# Refining a nanobody against a Methanosarcina maturase-domain protein

The target was a group II intron maturase-specific domain-containing protein from Methanosarcina.

Target sequence: MILSKEWINSDRVEAVLDVVGLEFNKEKTYVGNAVNGFEFVGFYFQEIIDENGLERNIKIIPTEGSIEKVIEIIESIVSAEKSNFDDKNKNRAYNSIIKNISKVLDPWVNYYKHTDYAAGLERIEQSVNKRIKEFT

Starting nanobody, numbered sequentially like the target: QVQLVESGGGLVQPGGSLRLSCAASRSLDKRYSMGWYRQAPGKERESVASHYPYGYALYADSVKGRFTISRDNAKNTVYLQMNSLKPEDTAVYYCTTLNTYTGEQSWGQGTQVTVSS

Computed backbone of the complex, before any changes:
């Protein structure tokens, strides 16, 4: 990964990398071609120019792969509860699904908390709501 | 249908450790989740630990921090490492697999774990 100090707000990049326990080494900071976009440790980095065309910033979002993996895990959790529920335990099964989904989503949100993750979270929530609606 | 063979159960003192193994009769791809349930006399069967796609594991609150589920795909085997065992962990432990796409589920015959001084 190569990032240019002249083109990137290093404070924001450091905050994202600190979540994963990586350090930003300014002496080894790499010049990157963020104009084309790149992926690193589950993040997608893309250079943007502000609305006035005067400052360079970086858009940081979750990768498509990260979103797809979370959706697949959640679908597996719902499928497992579906296989083991009956009319007597329907409310317990529903509460178990919600609890287990939260155990997956809370770490995901924490990992991406310094990024522009709202659109990715919305996709995950739409998939979850669809699967929960099919359960009920 | 997948056949499951459990091993590793037995009698252990409180505070002790056991490792349960569950071998599947054939290779299982990522569409299968694997897990452990347990049932004590007079109680409902309960989920203990589950291993989902991408190595994601979930645990019952009563065992979190003490039990660890792991999966060795090369050996078609799932393990349950049980540490800091308590008398309350005494139960028959069942291995299960679930194809998350089809709903096909298989169960082992169970292995007895007894925690007693």
């Amino acid at each position: 990964m190569i990032l240019s100090k002249e083109w990137i707000n290093s404070d924001r990049v450091e905050a994202v990398l600190d979540v994963v326990g990586l350090e930003f080494n300014k002496e080894k900071t790499y010049v990157g071609n963020a104009v084309n976009g790149f992926e690193f440790v589950g993040f997608y980095f893309q250079e943007i120019i502000d609305e006035n065309g005067l400052e360079r910033n970086i858009k940081i979002i979750p990768t498509e792969g990260s979103i797809e993996k979370v959706i697949e895990i959640i679908e597996s959790i719902v499928s497992a509860e579906k296989s083991n529920f009956d009319d007597k335990n329907k409310n317990r099964a529903y509460n178990s699904i919600i609890k287990n989904i939260s155990k997956v989503l809370d770490p995901w949100v924490n990992y991406y908390k310094h990024t522009d993750y709202a659109a990715g979270l919305e996709r995950i929530e739409q998939s979850v709501n669809k699967r929960i609606k099919e359960f009920t | 249908q997948v056949q499951l063979v459990e091993s590793g159960g037995g009698l252990v003192q409180p505070g002790g450790s056991l490792r349960l193994s569950c071998a599947a009769s054939r290779s299982l791809d990522k569409r299968y989740s694997m897990g452990w349930y347990r049932q004590a006399p007079g109680k409902e069967r309960e989920s203990v630990a589950s291993h989902y796609p991408y190595g994601y594991a979930l645990y019952a609150d009563s065992v979190k921090g003490r039990f660890t589920i792991s999966r060795d795909n090369a050996k078609n085997t799932v393990y349950l490492q049980m540490n800091s065992l308590k008398p309350e962990d005494t139960a028959v432990y069942y291995c299960t697999t679930l194809n998350t796409y089809t709903g096909e589920q298989s169960w082992g015959q169970g292995t007895q774990v007894t925690v007693s001084s």

All structures here were computed, and every effect on binding is a prediction rather than a measurement.

1. The predicted binding outcome for Y54H+G55D, compared with the starting nanobody, was a gain. In the binder's CDR2 loop, Tyr54 had rested against target Lys69, Glu72 and Ile73 and hydrogen-bonded to Glu72. The smaller His54 kept that bond and the packing on Lys69 and Ile73, while neither Gly55 nor Asp55 touched the target steadily. These contacts did not explain the gain. Both substitutions were carried forward as the running best.

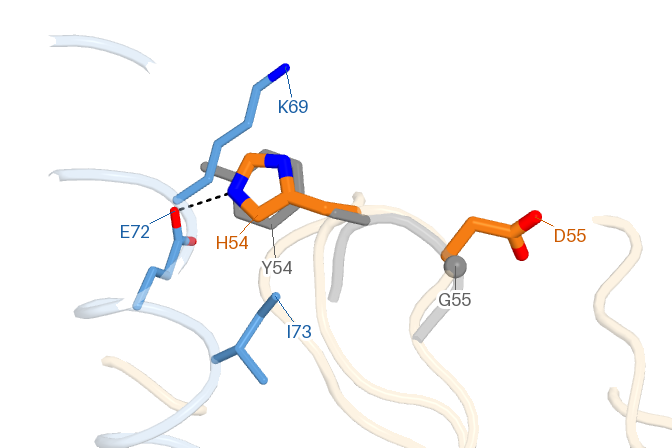
Y54H+G55D beside target Lys69, Glu72 and Ile73, with old side chains gray, new ones orange and target residues blue. Throughout, dashed lines are the polar contacts of just the one model drawn; the description keeps to bonds found in a majority of the models.

2. For R31Q+Y56R, the computed result was much weaker binding than the running best. Binder Arg31, in CDR1, had only grazed target Glu72, whereas Tyr56, in CDR2, had covered target Ile73 and Val104 and hydrogen-bonded to the Lys103 backbone. The variant could not be placed reliably on the target and was dropped. A charged arginine may have suited that hydrophobic patch poorly, although its effect was not isolated.

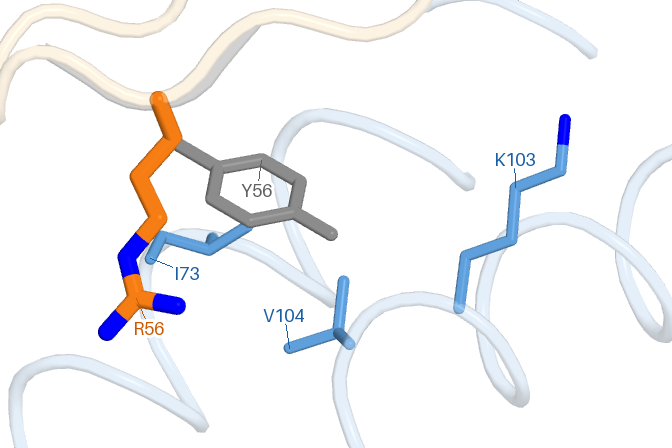
Y56R laid onto the earlier design's pose, with target Ile73, Lys103 and Val104.

3. Benchmarked against the running best, Y56F+L58F ranked far lower for predicted binding and had no dependable pose. Phenylalanine removed the hydroxyl of binder Tyr56, the likely partner of the target Lys103 backbone. It also put a rigid ring where Leu58, in CDR2, had fitted against target Ile77, Asn100 and Lys103. Either change could have been responsible, so keeping a side chain hydrophobic was no guarantee of keeping the fit.

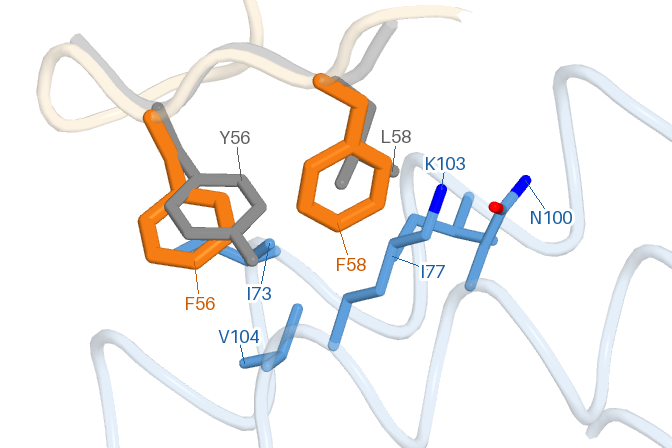
Y56F+L58F with target Ile73, Ile77, Asn100, Lys103 and Val104.

4. The L98Y+Q105K substitutions boosted predicted affinity over the running best. In CDR3, Leu98 had lain against target Ser79 and Ala80, and the longer Tyr98 also reached Ser83. Binder Gln105 had touched and hydrogen-bonded to that serine, and Lys105 stayed against it while bonding to its backbone. Broader coverage of this helical stretch plausibly helped, and the pair joined the running best.

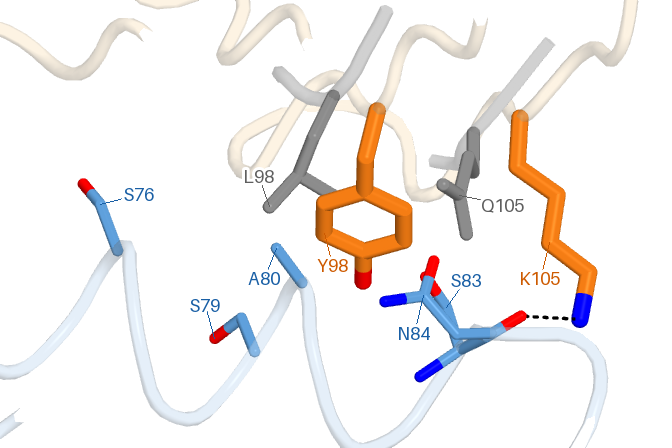
L98Y+Q105K with target Ser76, Ser79, Ala80, Ser83 and Asn84.

5. The modelled binding outcome for Y52S+T100S, relative to the running best, was a heavy loss. Binder Tyr52, in CDR2, had leaned on target Ser76 and Ile77, and Thr100, in CDR3, had also met Ser76. The serines stripped away an aromatic ring and a methyl group, probably leaving too little surface to fill this part of the interface. No trustworthy pose emerged to confirm that reading.

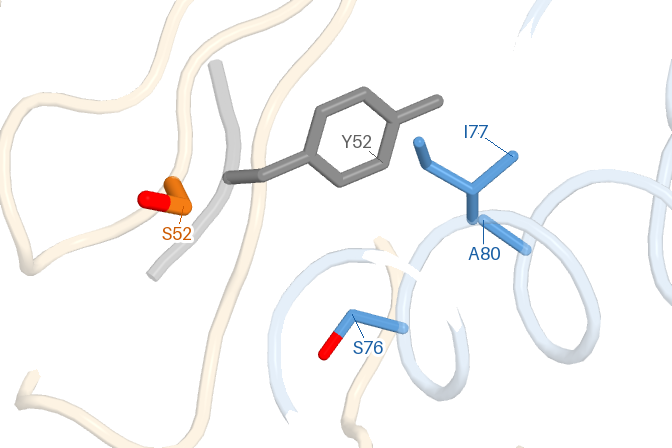
Y52S superimposed on the earlier design's pose, with target Ser76, Ile77 and Ala80.

6. Binding computed for Y52W+Y59W was far weaker than for the running best, and the variant's placement was uncertain. Tryptophan may have been too bulky where binder Tyr52 had met target Ser76 and Ile77. Binder Tyr59, also in CDR2, had bonded to target Lys103 through its own backbone, so any harm there was probably indirect. Both shrinking and enlarging residue 52 had now accompanied large losses.

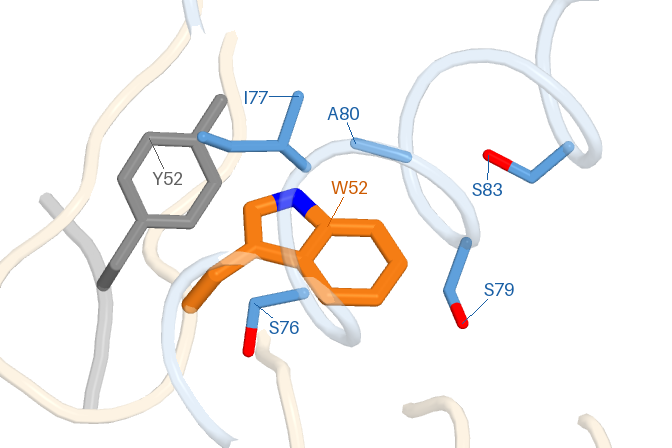
Y52W with target Ser76, Ile77, Ser79, Ala80 and Ser83.

7. Set against the running best, P53L+L58F ranked far lower for predicted binding, with no convincing pose. Binder Pro53 had sat against target Glu72 and Ser76, and because proline restricts the backbone, it may also have held CDR2 in shape. L58F had featured in the loss at step 3 too, suggesting crowding near target Ile77, Asn100 and Lys103, though neither step tested it alone.

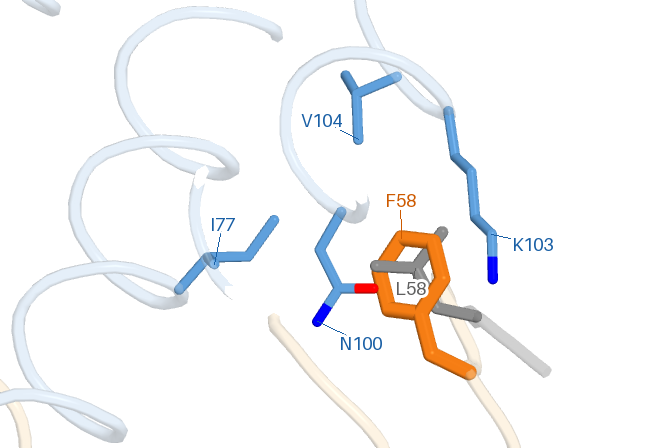
L58F with target Ile77, Asn100, Lys103 and Val104.

8. The Y56G+Y59A substitutions severely compromised predicted affinity relative to the running best, and the complex could not be modelled with confidence. Glycine at binder position 56 left no side chain to cover target Ile73 and Val104 or to reach the Lys103 backbone. Binder Ala59 could in principle still bond through its main chain, but removing both rings and adding a flexible glycine may have loosened the loop.

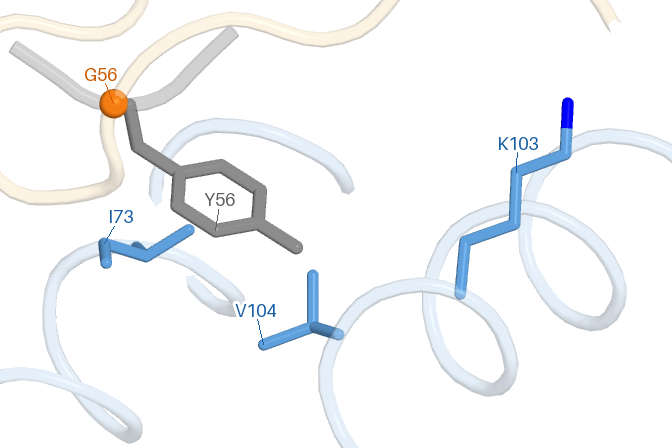
Y56G laid onto the earlier design's pose, with target Ile73, Lys103 and Val104.

9. For P53R+Y98K, the predicted binding outcome against the running best was a large loss. Long, positively charged side chains replaced binder Pro53, beside target Glu72 and Ser76, and binder Tyr98, over target Ser79, Ala80 and Ser83. Those last residues were small and uncharged, offering a lysine little compensation for leaving water. With no reliable pose, this remained an inference, and losing the proline could have mattered as much.

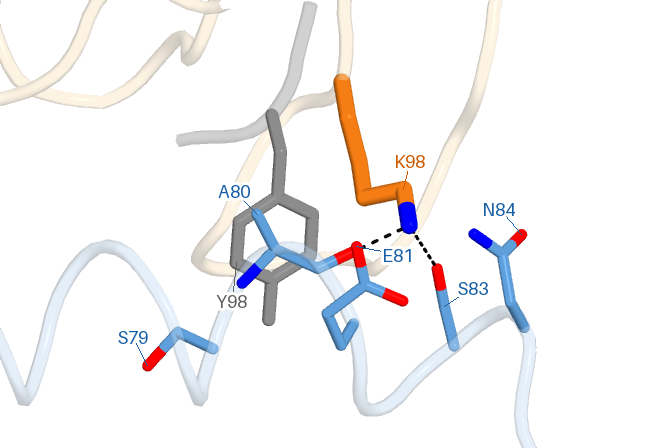
Y98K with target Ser79, Ala80, Glu81, Ser83 and Asn84.

10. The computation for P53K+Y98M gave much weaker binding than the running best. Binder Lys53 merely brushed target Glu72, Ile73 and Ser76, and Met98 kept only target Ala80 from the tyrosine's footprint. Elsewhere, binder Arg31 lost the salt bridge it had by then formed with target Glu72, and binder Thr100 came away from target Ser76. The interface appeared to have loosened beyond the substituted sites.

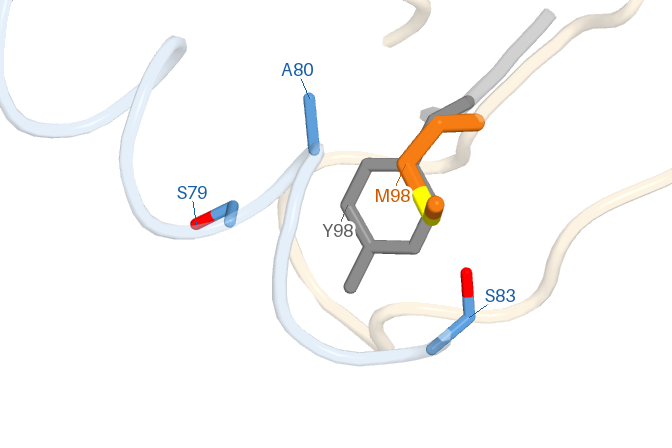
Y98M with target Ser79, Ala80 and Ser83.

11. Compared with the running best, P53L+Y98F ranked far lower for modelled binding. Binder Phe98 preserved the packing on target Ser79, Ala80 and Ser83. Binder Leu53, however, touched target Ser76 without reaching Glu72, and the salt bridge from binder Arg31 to that glutamate disappeared. The contacts pointed toward the missing proline, although a role for the tyrosine hydroxyl could not be excluded.

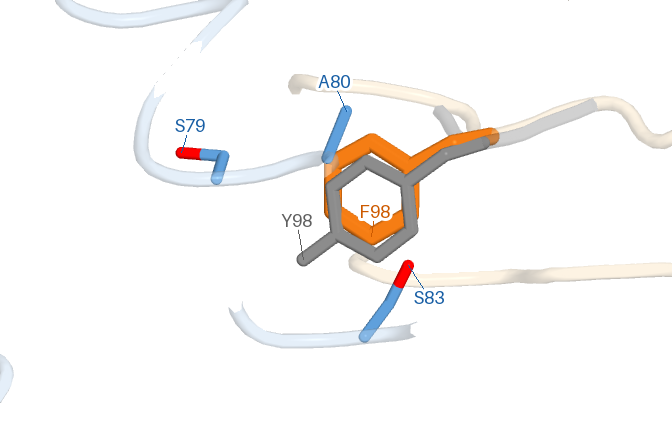
Y98F with target Ser79, Ala80 and Ser83.

12. The R31Y+Y98H substitutions raised predicted affinity above the running best. Binder Tyr31 gave up the salt bridge with target Glu72 and made no lasting contact. Binder His98 no longer reached target Ser83, but stayed on Ser79 and Ala80 and hydrogen-bonded to the side chain and backbone of Ser79. Nearby, binder Thr100 gained packing on target Glu75 and Ser79 and a hydrogen bond to Ser76. A compact polar ring may have let CDR3 settle against this serine-rich surface. Both substitutions entered the running best.

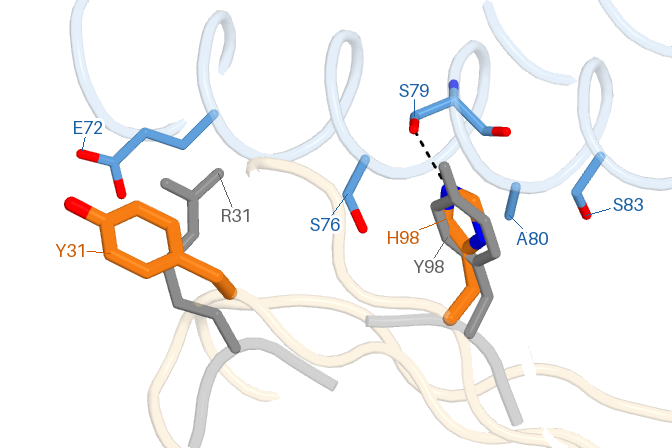
R31Y+Y98H with target Glu72, Ser76, Ser79, Ala80 and Ser83.

13. The predicted binding outcome for Y56M+H98S, next to the running best, was a wash. Binder Met56 still covered target Ile73 and Val104 but lacked the bond to the Lys103 backbone, and Ser98 touched only target Ala80. Binder Thr100 left target Ser79, and binder Lys105 lost its bond to the target Ser83 backbone. In exchange, binder Leu58 reached target Val104, and the backbones of binder Tyr59 and Asn99 bonded to target Lys103 and Ser79, respectively. These shifts apparently cancelled out, and the pair was not kept.

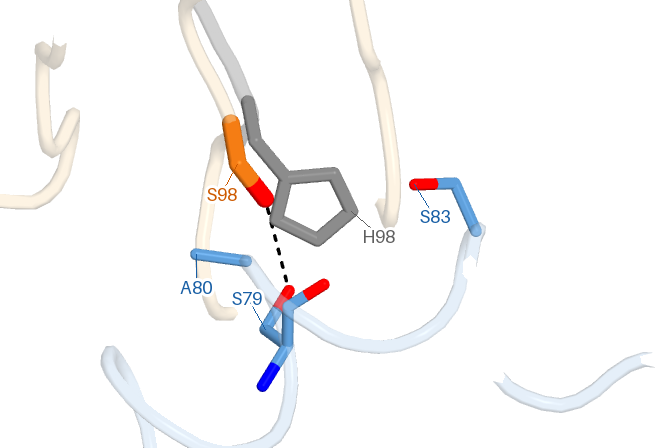
H98S with target Ser79, Ala80 and Ser83.

14. Computed binding for H98Y+K105Q was weaker than for the running best. Binder Tyr98 regained target Ser83 but forfeited histidine's hydrogen bonds to Ser79. Binder Gln105 bonded to target Ser83 and Asn84, as Lys105 had, but without the lysine's packing on Ser83 or its bond to that backbone. Binder Thr100 also lost target Glu75. A restored bond from the binder Tyr59 backbone to target Lys103 seemingly did not make up the difference.

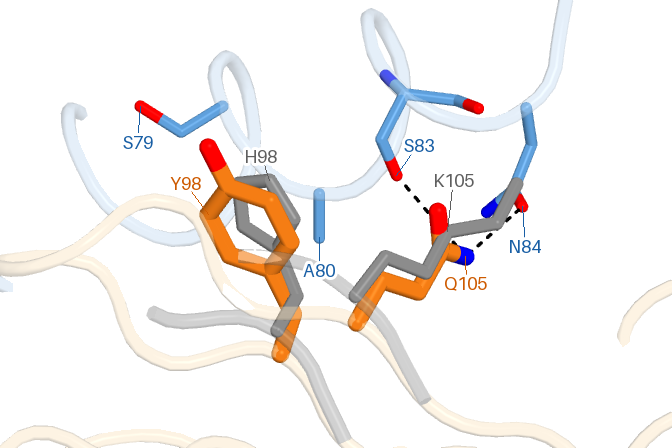
H98Y+K105Q with target Ser79, Ala80, Ser83 and Asn84.

15. Benchmarked against the running best, P53L+H98Y ranked lower for predicted binding. Binder Leu53 touched target Ser76 just as proline had. Binder Tyr98 again traded hydrogen bonds with target Ser79 for packing on Ser83, while binder Thr100 lost its contact with target Glu75 and its bond to Ser76. Together with step 14, this suggested that histidine suited the site better than tyrosine, though each comparison included another substitution.

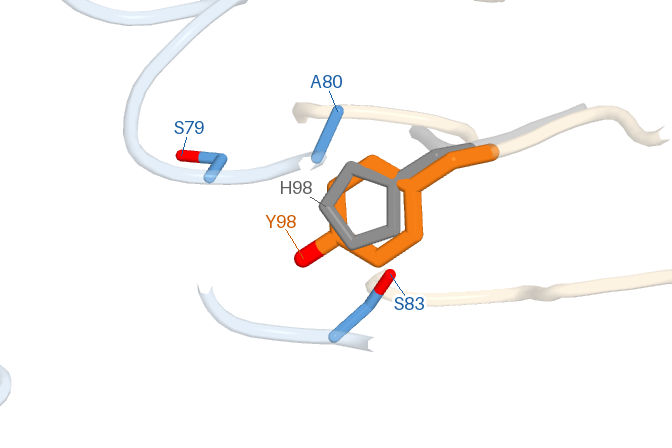
H98Y with target Ser79, Ala80 and Ser83.

The best design overall came from step 12 and carried R31Y+Y54H+G55D+L98H+Q105K. Its predicted binding was far better than that of the starting nanobody, and its interface was modelled with moderate confidence.

Final sequence: QVQLVESGGGLVQPGGSLRLSCAASRSLDKYYSMGWYRQAPGKERESVASHYPHDYALYADSVKGRFTISRDNAKNTVYLQMNSLKPEDTAVYYCTTHNTYTGEKSWGQGTQVTVSS

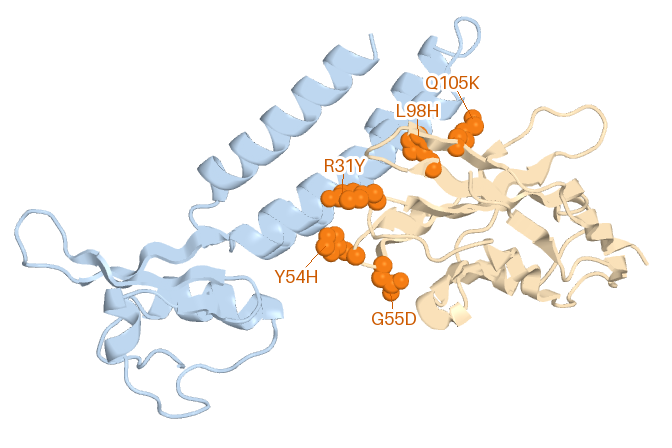
The whole final complex, with the target pale blue, the binder pale orange and side chains that differ from the start as orange spheres.

Because substitutions came in pairs, the preferences at single positions were inferred. In CDR2, the predictions favored keeping Tyr52 and Pro53 against target Ser76, Leu58 against target Ile77, and His54, introduced with Asp55, bonded to target Glu72. Binder position 56 appeared to need hydrophobic cover for target Ile73 and Val104, from tyrosine or possibly methionine. In CDR3, they favored polar side chains that both packed and hydrogen-bonded: His98 at target Ser79, Thr100 at target Ser76, and Lys105 at target Ser83 and Asn84.

The framework supplied contacts that were never varied, with binder Tyr37 bonded to target Asn84 and salt bridges from binder Glu44 to target Arg92 and from binder Asp61 to target Lys99 and Lys103. A salt bridge from binder position 31 appeared dispensable. In the binder, the predictions argued against replacing Pro53, resizing Tyr52, or putting phenylalanine at 58, arginine or glycine at 56, or lysine or methionine at 98.